Mutating a nanobody against Peptidase S24

The target is Peptidase S24 from Holosporales bacterium, possibly a single domain of it: MSDQNTPLFQSILSSSFVTKTGADSHQALDLNKLLMPHPITTFFVRVQSDAMICDNINKEDILIVDKSLTPKHNDIIIAILDGEQLVRRLIKEKDHIFLSSNGGKDLRPIEEDSDFSVWGVVTYIIHKVSS

The starting nanobody, numbered sequentially like the target and not by an antibody scheme: QVQLVETGGGLVQTGGSLRLSCKASGRIDDDWDLGWFRQAPGKERDFVAKISGSDSSTTYADSVKGRFTISRDNASNMVYLLMNNLKPEDTAVYYCAANTIYKRRFSDPNNIPYWGQGTQVTVSS

Folding the sequences together gives this model.
């Protein structure tokens, strides 16, 4: 028996988002389940740079990162390059890899002999709008 | 998960030839590089050869260029190392290795997450 349906979203947090909780669903919105489908491989990273502001990633944003995901072209990733952790957009053409920042104005090719790895794939950006 | 199983090692005389095989299974696609390393007794694992999954481009250690040929059969997920003109210094345990393209520097054994069990190659004088 699931928990009694205590309404999680009876108050509308925005005019465009209302879920039907209560008896019909027997399920409530669970942000842990939504944001962390693979909790053992999911991590939170605080952004320390403005390099990705054109991709809507601001300094002090919290990124939700899943290390179990295989990256794809255009994913936002955490890369380790020359020992430094970087937030970048991955550009992939066959086996050629580039790291994009500054809205595509900075495009860095990653050579086969580079000290490079993808640490994880960013799945969500948490941006606090009110201080 | 990736599993690698080598075969084809053995004893061969100087100047001889030998072909190693590696069966790769599991979640391997064209974003995976496959290759070979070798380890002589008391030595570190040294890079031998790599073949790209995406375009079959190859990279060789300088010590084996012109003598060794790596190839890949994507239909069977087999990778091969044809070793010609073998020398006593080629004596080692040969390991099949696999890594994704999302981690570079295949030639550094510390970057390799998946290894085979190894197969011994002995080159007699």
């Amino acid at each position: 028996m699931s928990d009694q349906n205590t309404p999680l979203f009876q108050s509308i947090l925005s005019s465009s988002f209302v879920t039907k909780t209560g008896a019909d669903s027997h399920q409530a919105l669970d942000l842990n389940k939504l944001l962390m489908p693979h909790p053992i491989t999911t991590f939170f990273v605080r952004v320390q740079s403005d390099a990705m502001i054109c991709d809507n990633i601001n300094k002090e944003d919290i990124l939700i990162v899943d290390k179990s995901l295989t990256p794809k072209h255009n994913d936002i990733i955490i890369a380790i390059l020359d020992g430094e952790q970087l937030v970048r957009r991955l550009i992939k053409e066959k086996d050629h890899i580039f790291l994009s920042s500054n809205g595509g104005k900075d495009l860095r090719p990653i050579e086969e002999d580079s000290d490079f790895s993808v640490w994880g794939v960013v799945t969500y950006i948490i941006h606090k709008v009110s201080s | 998960q990736v599993q690698l199983v080598e075969t084809g090692g053995g004893l061969v005389q100087t100047g001889g030839s030998l072909r190693l095989s590696c069966k790769a299974s599991g979640r391997i696609d064209d974003d995976w590089d496959l290759g070979w390393f070798r380890q002589a007794p008391g030595k570190e694992r040294d890079f031998v050869a790599k073949i790209s999954g995406s375009d079959s481009s190859t990279t060789y250690a300088d010590s084996v260029k012109g003598r060794f040929t790596i190839s890949r059969d994507n239909a069977s997920n087999m990778v091969y190392l044809l070793m010609n003109n073998l020398k006593p210094e080629d004596t080692a345990v040969y390991y099949c290795a696999a890594n994704t393209i999302y981690k570079r520097r295949f030639s550094d054994p510390n970057n390799i997450p998946y290894w085979g069990q190894g197969t011994q190659v002995t080159v007699s004088s």

All structures here are computer models, and all effects on binding are predicted from them, not measured.

Round 1 takes the starting design as the reference. Introduced into this binder, R105Q is predicted to be a large setback for binding. Arg105, in CDR3, lies against target Asp113, Ser114 and Asp115 and hydrogen-bonds to the backbone of Glu112 and Asp113. With glutamine, the binder cannot be placed reliably. A long, positive side chain plausibly suits this acidic loop better than a shorter, neutral one.

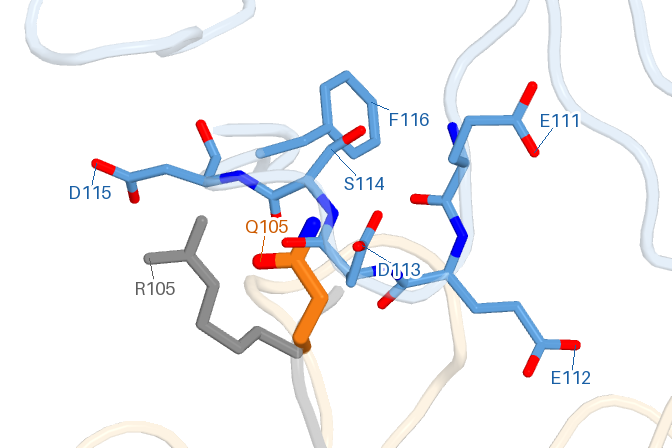
R105Q overlaid on the reference pose, with the old side chain gray, the new one orange and target residues Glu111 to Phe116 blue. Each close-up shows one of several predicted models, with close polar atoms joined by dashes; some don't hold up in repeat predictions, and the text doesn't count them.

Round 2 combines D31W, S54K and R105G, and the calculations indicate that they strongly disfavor complex formation. In the reference, Asp31 of CDR1 forms a salt bridge with target Lys92, and Ser54 of CDR2 hydrogen-bonds to target Asp95. Both side chains give way to bulkier ones while Arg105 loses its own. No dependable pose emerges, and the blame cannot be divided.

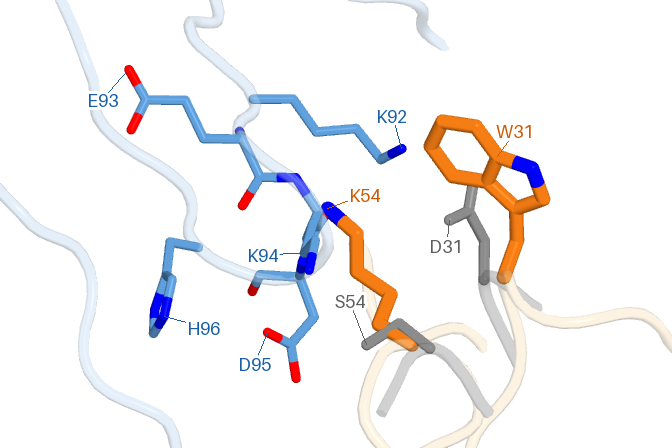
D31W and S54K overlaid on the reference pose beside target Lys92 to His96.

Round 3 pairs D31E with R105L. The predicted affinity, set against the reference, comes out far behind, and the binding geometry is unresolved. Glutamate keeps the charge facing target Lys92, whereas leucine offers the acidic loop neither charge nor side-chain hydrogen bonds. Losing Arg105 is the likelier cause, given round 1.

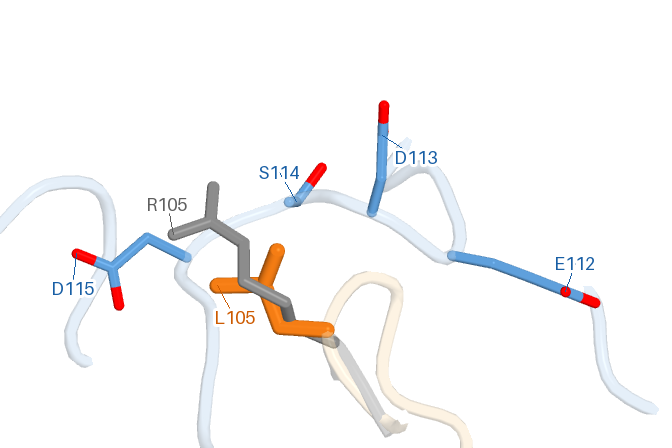
R105L overlaid on the reference pose beside target Glu112 to Asp115.

In round 4, the I101F mutant looks like a large step backward in the models. Ile101 of CDR3 rests against target Asp95 and Ile97, and the phenylalanine variant finds no convincing placement. Both residues are hydrophobic, so the trouble may be fitting a broad, rigid ring here.

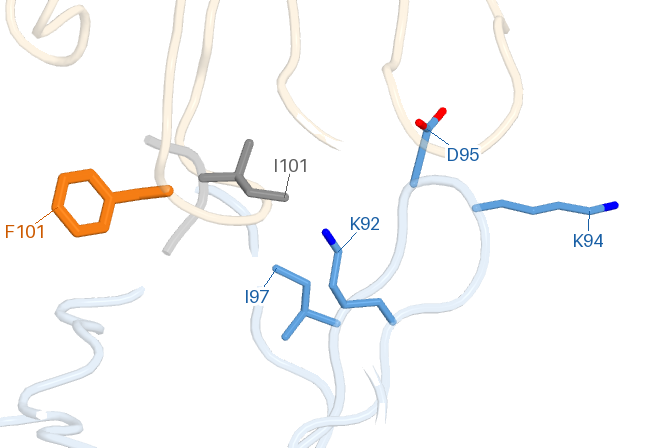
I101F with target Lys92, Lys94, Asp95 and Ile97.

Round 5 introduces D31E, K50R and I101Y, together a large predicted setback that leaves the pose uncertain. The first two keep their charges but alter the reach of two salt bridges, binder Asp31 to target Lys92 and binder Lys50 to target Glu112. Tyrosine puts another ring at 101, which could be enough to explain the loss.

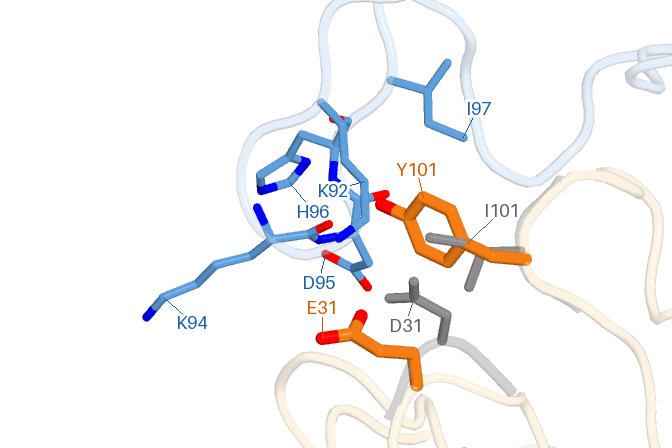
I101Y and D31E overlaid on the reference pose near target Lys92, Asp95 and Ile97.

In round 6, Y102R with R104N is calculated to weigh heavily against complex formation. Binder Tyr102 nestles among target Pro71, Lys92, Ile97 and Val118, while Arg104 lies against Glu112 and Phe116. Their backbones hydrogen-bond to those of Val118 and Phe116, respectively, along a target strand. The variant has no trustworthy pose, perhaps because it puts charge into a largely nonpolar patch and removes charge beside Glu112.

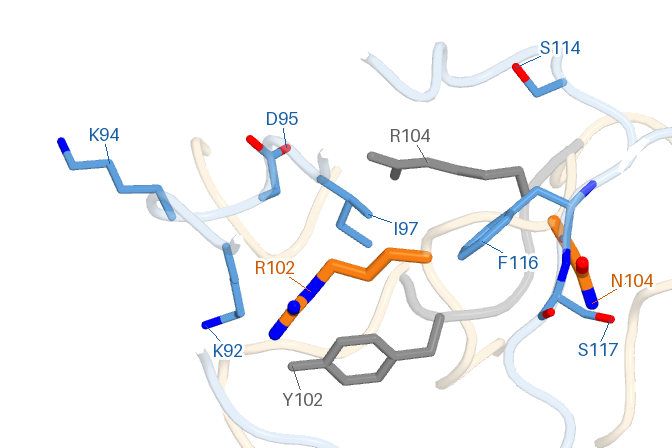
R104N and Y102R overlaid on the reference pose near target Lys92, Ile97 and Phe116.

Round 7 tests I101F with R104Y, and the computed affinity falls far behind the reference, with no settled binding mode. Tyrosine removes the positive charge beside target Glu112, but I101F is already damaging alone, so little can be concluded about position 104.

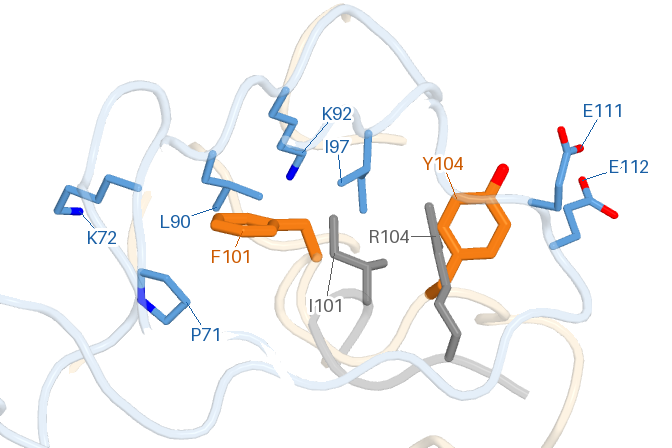
R104Y and I101F with target residues including Lys92, Ile97 and Glu112.

In round 8, the S56D and Y102F double mutant looks like an improvement in the models. Phe102 gives up the hydrogen bond to the backbone of target Pro71 but keeps the packing against Pro71, Lys92, Ile97 and Val118, along with the backbone bond to Val118. The ring therefore seems to matter more than the hydroxyl. Position 56, in CDR2, makes no consistent contact before or after, so the contacts do not explain the gain. Both mutations enter the reference.

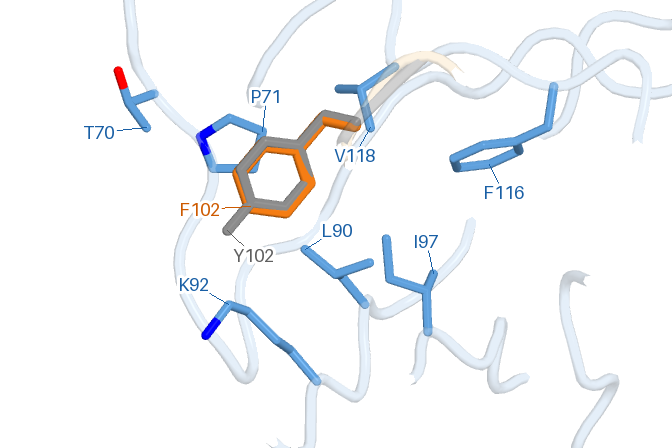
Y102F among target Pro71, Leu90, Lys92, Ile97 and Val118.

Round 9 brings in K50H, S54K and R104H, which are predicted to set binding back sharply. The histidines, mostly uncharged at neutral pH, replace two positive side chains that meet target Glu112. Lysine replaces the small serine that hydrogen-bonds to target Asp95. Any of these could account for the lack of a credible pose.

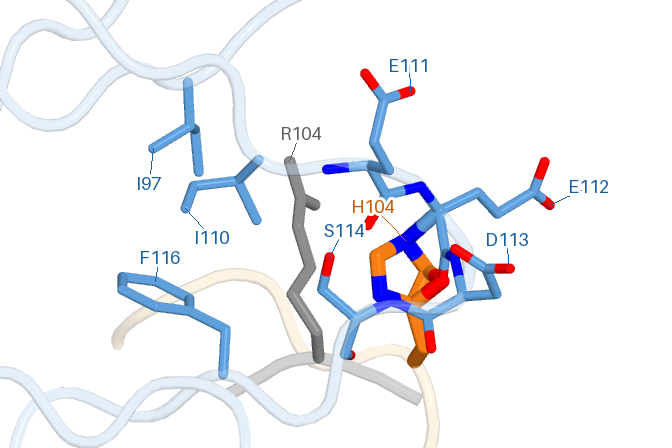
R104H with target Ile97, Ile110, Glu112 and Phe116.

In round 10, the calculations indicate that K50R, F102Q and R104L strongly disfavor the complex, whose arrangement remains uncertain. Glutamine takes the ring away from target Pro71 and Val118. Leucine loses both the charge of Arg104 and its hydrogen bonds to the backbone of target Asp95 and Ile110. The milder K50R cannot be judged in this company.

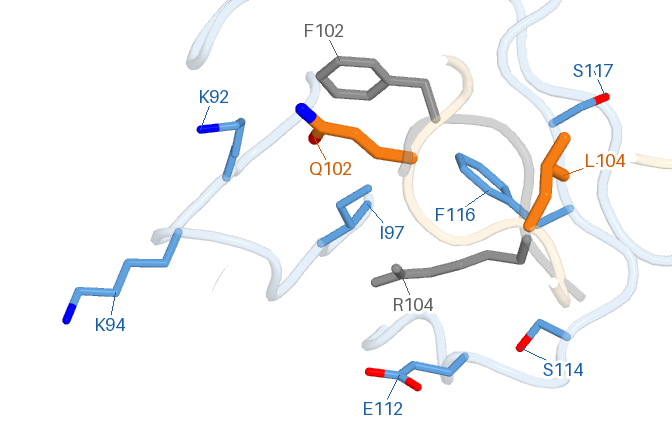
R104L and F102Q overlaid on the reference pose near target Ile97, Glu112 and Phe116.

Round 11 combines D55G, S57L and R104K, and the predicted affinity comes out ahead of the reference. Gly55 removes a negative charge close to target Asp95, plausibly easing repulsion. Leu57 grazes target Asp95 and His96, where serine made no lasting contact. Lys104 drops arginine's hydrogen bonds to Asp95 and Ile110 but stays positive, packs against Ile110, Glu112 and Phe116, and keeps the backbone bond to Phe116. Elsewhere, binder Ser54 and Ile101 stop packing against Asp95, and binder Asp33 comes near the like-charged Glu112. No single mutation can claim the gain, and all three are carried forward.

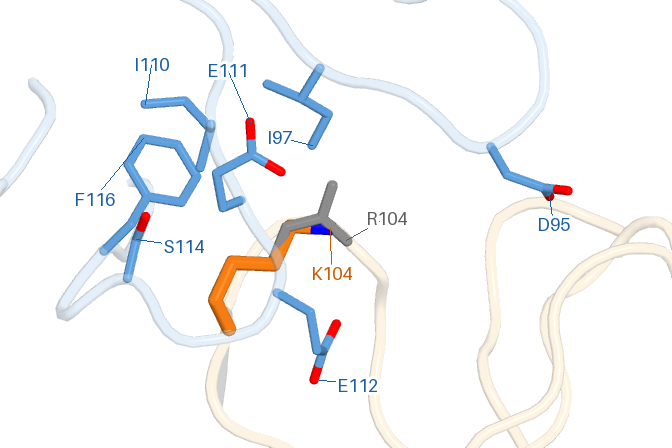
R104K with target Asp95, Ile110, Glu112 and Phe116.

In round 12, the I101M mutant looks like a step forward for predicted binding. Isoleucine touches target Lys92 and Ile97 in the reference, and methionine reaches Asp95 as well. Binder Leu57 also settles against Asp95 and Lys104 gains a salt bridge to Glu112, although Asp31 loses its packing against Lys92. A slender, flexible, nonpolar chain probably adapts to this space better than branched isoleucine or the rings tried earlier. Met101 joins the reference.

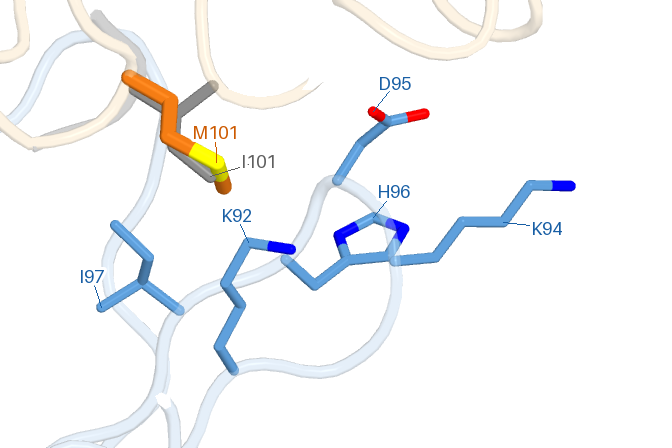
I101M with target Lys92, Asp95 and Ile97.

Round 13 introduces D30E, K103R and P113D, a neutral change for predicted binding. Glu30 only brushes target Asp95, Arg103 rests on target Ser117 as lysine does, and binder position 113 makes no regular contact either way. The reference stays.

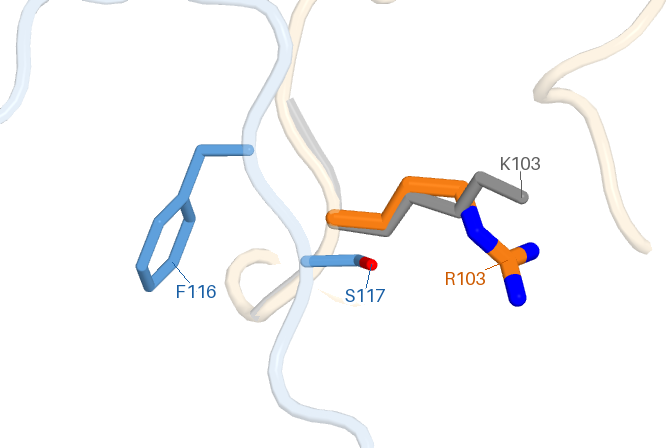
K103R beside target Phe116 and Ser117.

In round 14, K103R alone is calculated to be neutral toward complex formation. The contact with target Ser117 persists, suggesting that either long, basic side chain serves. Neighboring Lys104 loses its salt bridge to target Glu112 without apparent cost. The mutation is not kept.

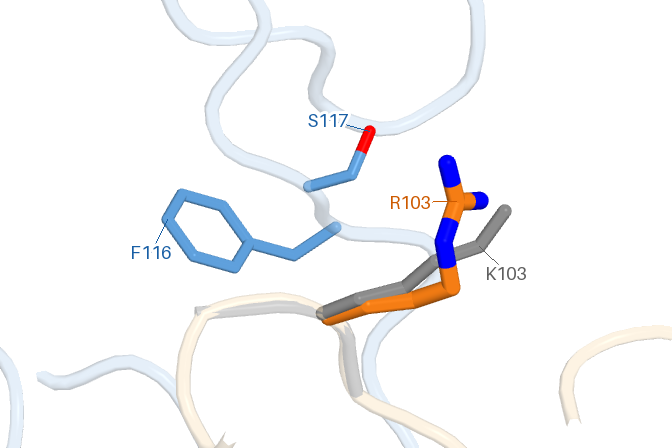
K103R as a single mutation, with target Phe116 and Ser117.

In round 15, the computed affinity of the N99Q variant comes out about even with the reference. Neither amide at this CDR3 position consistently reaches the target, so the extra methylene seems to add nothing.

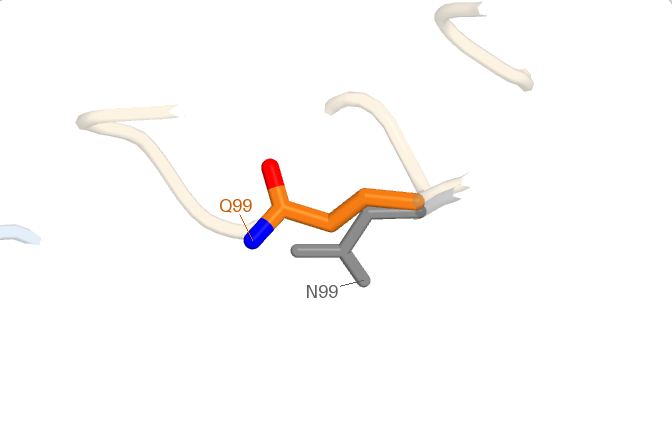
N99Q, with no target residue close enough to draw.

In round 16, the G53S, M101R and F106L mutant looks like a large step backward in the models. Ser53 skims target Asp95, as glycine does. Arg101 still touches Ile97 and gains a hydrogen bond to the backbone of Lys94, but it loses the packing against Lys92 and Asp95 and brings positive charge near Lys92. Leu106 loses the hydrogen bond that the Phe106 backbone makes to target Glu112. Repulsion at 101 and a shifted loop at 106 are both plausible causes.

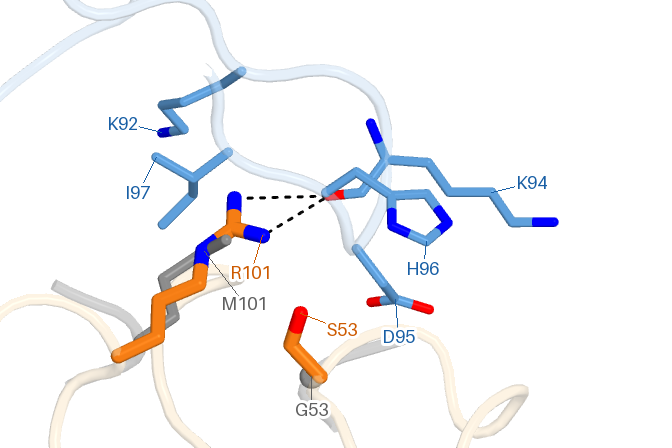
M101R and G53S with target Lys92, Lys94, Asp95 and Ile97.

Round 17 introduces N99Q and K103R together, and the pair is predicted to leave binding about the same. Gln99 stays clear of the target and Arg103 stays on target Ser117. Binder Lys104 picks up a contact with Ser114, to no evident benefit. Neither mutation is kept.

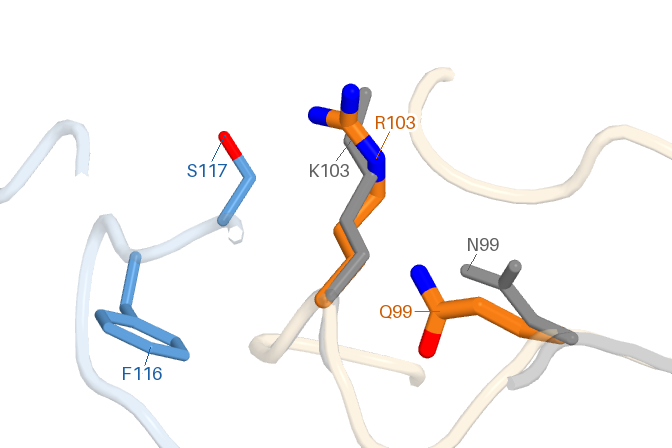
K103R and N99Q, with target Phe116 and Ser117.

In round 18, the calculations indicate that P113D neither favors nor disfavors the complex. Neither proline nor aspartate at this CDR3 position holds a contact with the target, and binder Leu57 merely trades packing against Asp95 for packing against Glu112. The reference stands.

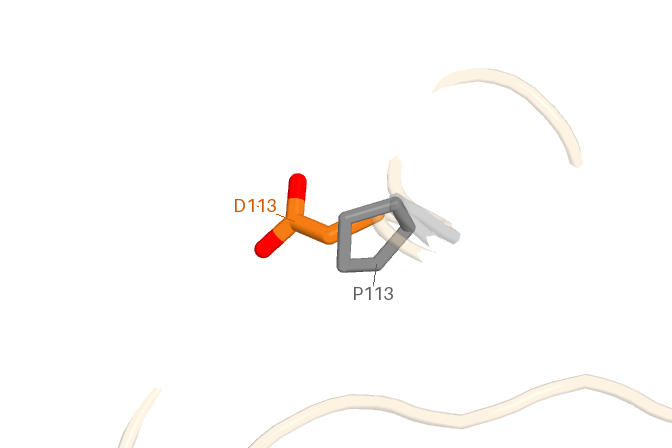
P113D, with no target residue near enough to show.

The best design overall is that of round 12, carrying D55G, S56D, S57L, I101M, Y102F and R104K. It is predicted to bind far better than the start, with a confidently modelled interface. In this model Asp56 forms a salt bridge with target Lys94, though it also lies near Asp95.

Its sequence is: QVQLVETGGGLVQTGGSLRLSCKASGRIDDDWDLGWFRQAPGKERDFVAKISGSGDLTTYADSVKGRFTISRDNASNMVYLLMNNLKPEDTAVYYCAANTMFKKRFSDPNNIPYWGQGTQVTVSS

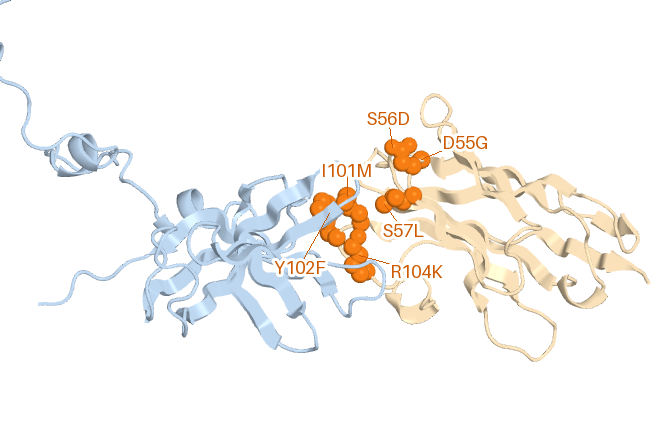
The whole final complex, with the target pale blue, the binder pale orange and the side chains that differ from the start as orange spheres.

The predictions favor a binder whose CDR3 residues 101 to 106 carry the interface, with backbone hydrogen bonds to target Val118, Phe116 and Glu112. Position 101 does best with flexible, nonpolar methionine against Lys92, Asp95 and Ile97, and 102 with an aromatic ring in the patch around Pro71, Leu90 and Val118. Lysine or arginine serves at 103 and 104, and arginine at 105 suits the acidic loop from Glu112 to Asp115. Around this core, the favored design keeps Asp31 opposite target Lys92, Lys50 opposite Glu112, and Ser52 and Ser54 hydrogen-bonded to Asp95, with no acid at 55 and leucine at 57.

The predictions argue most directly against a ring at 101 and against giving up Arg105. Arginine at 101, a nonaromatic residue at 102 and an uncharged one at 104 also look unfavorable, though each appears only alongside other mutations.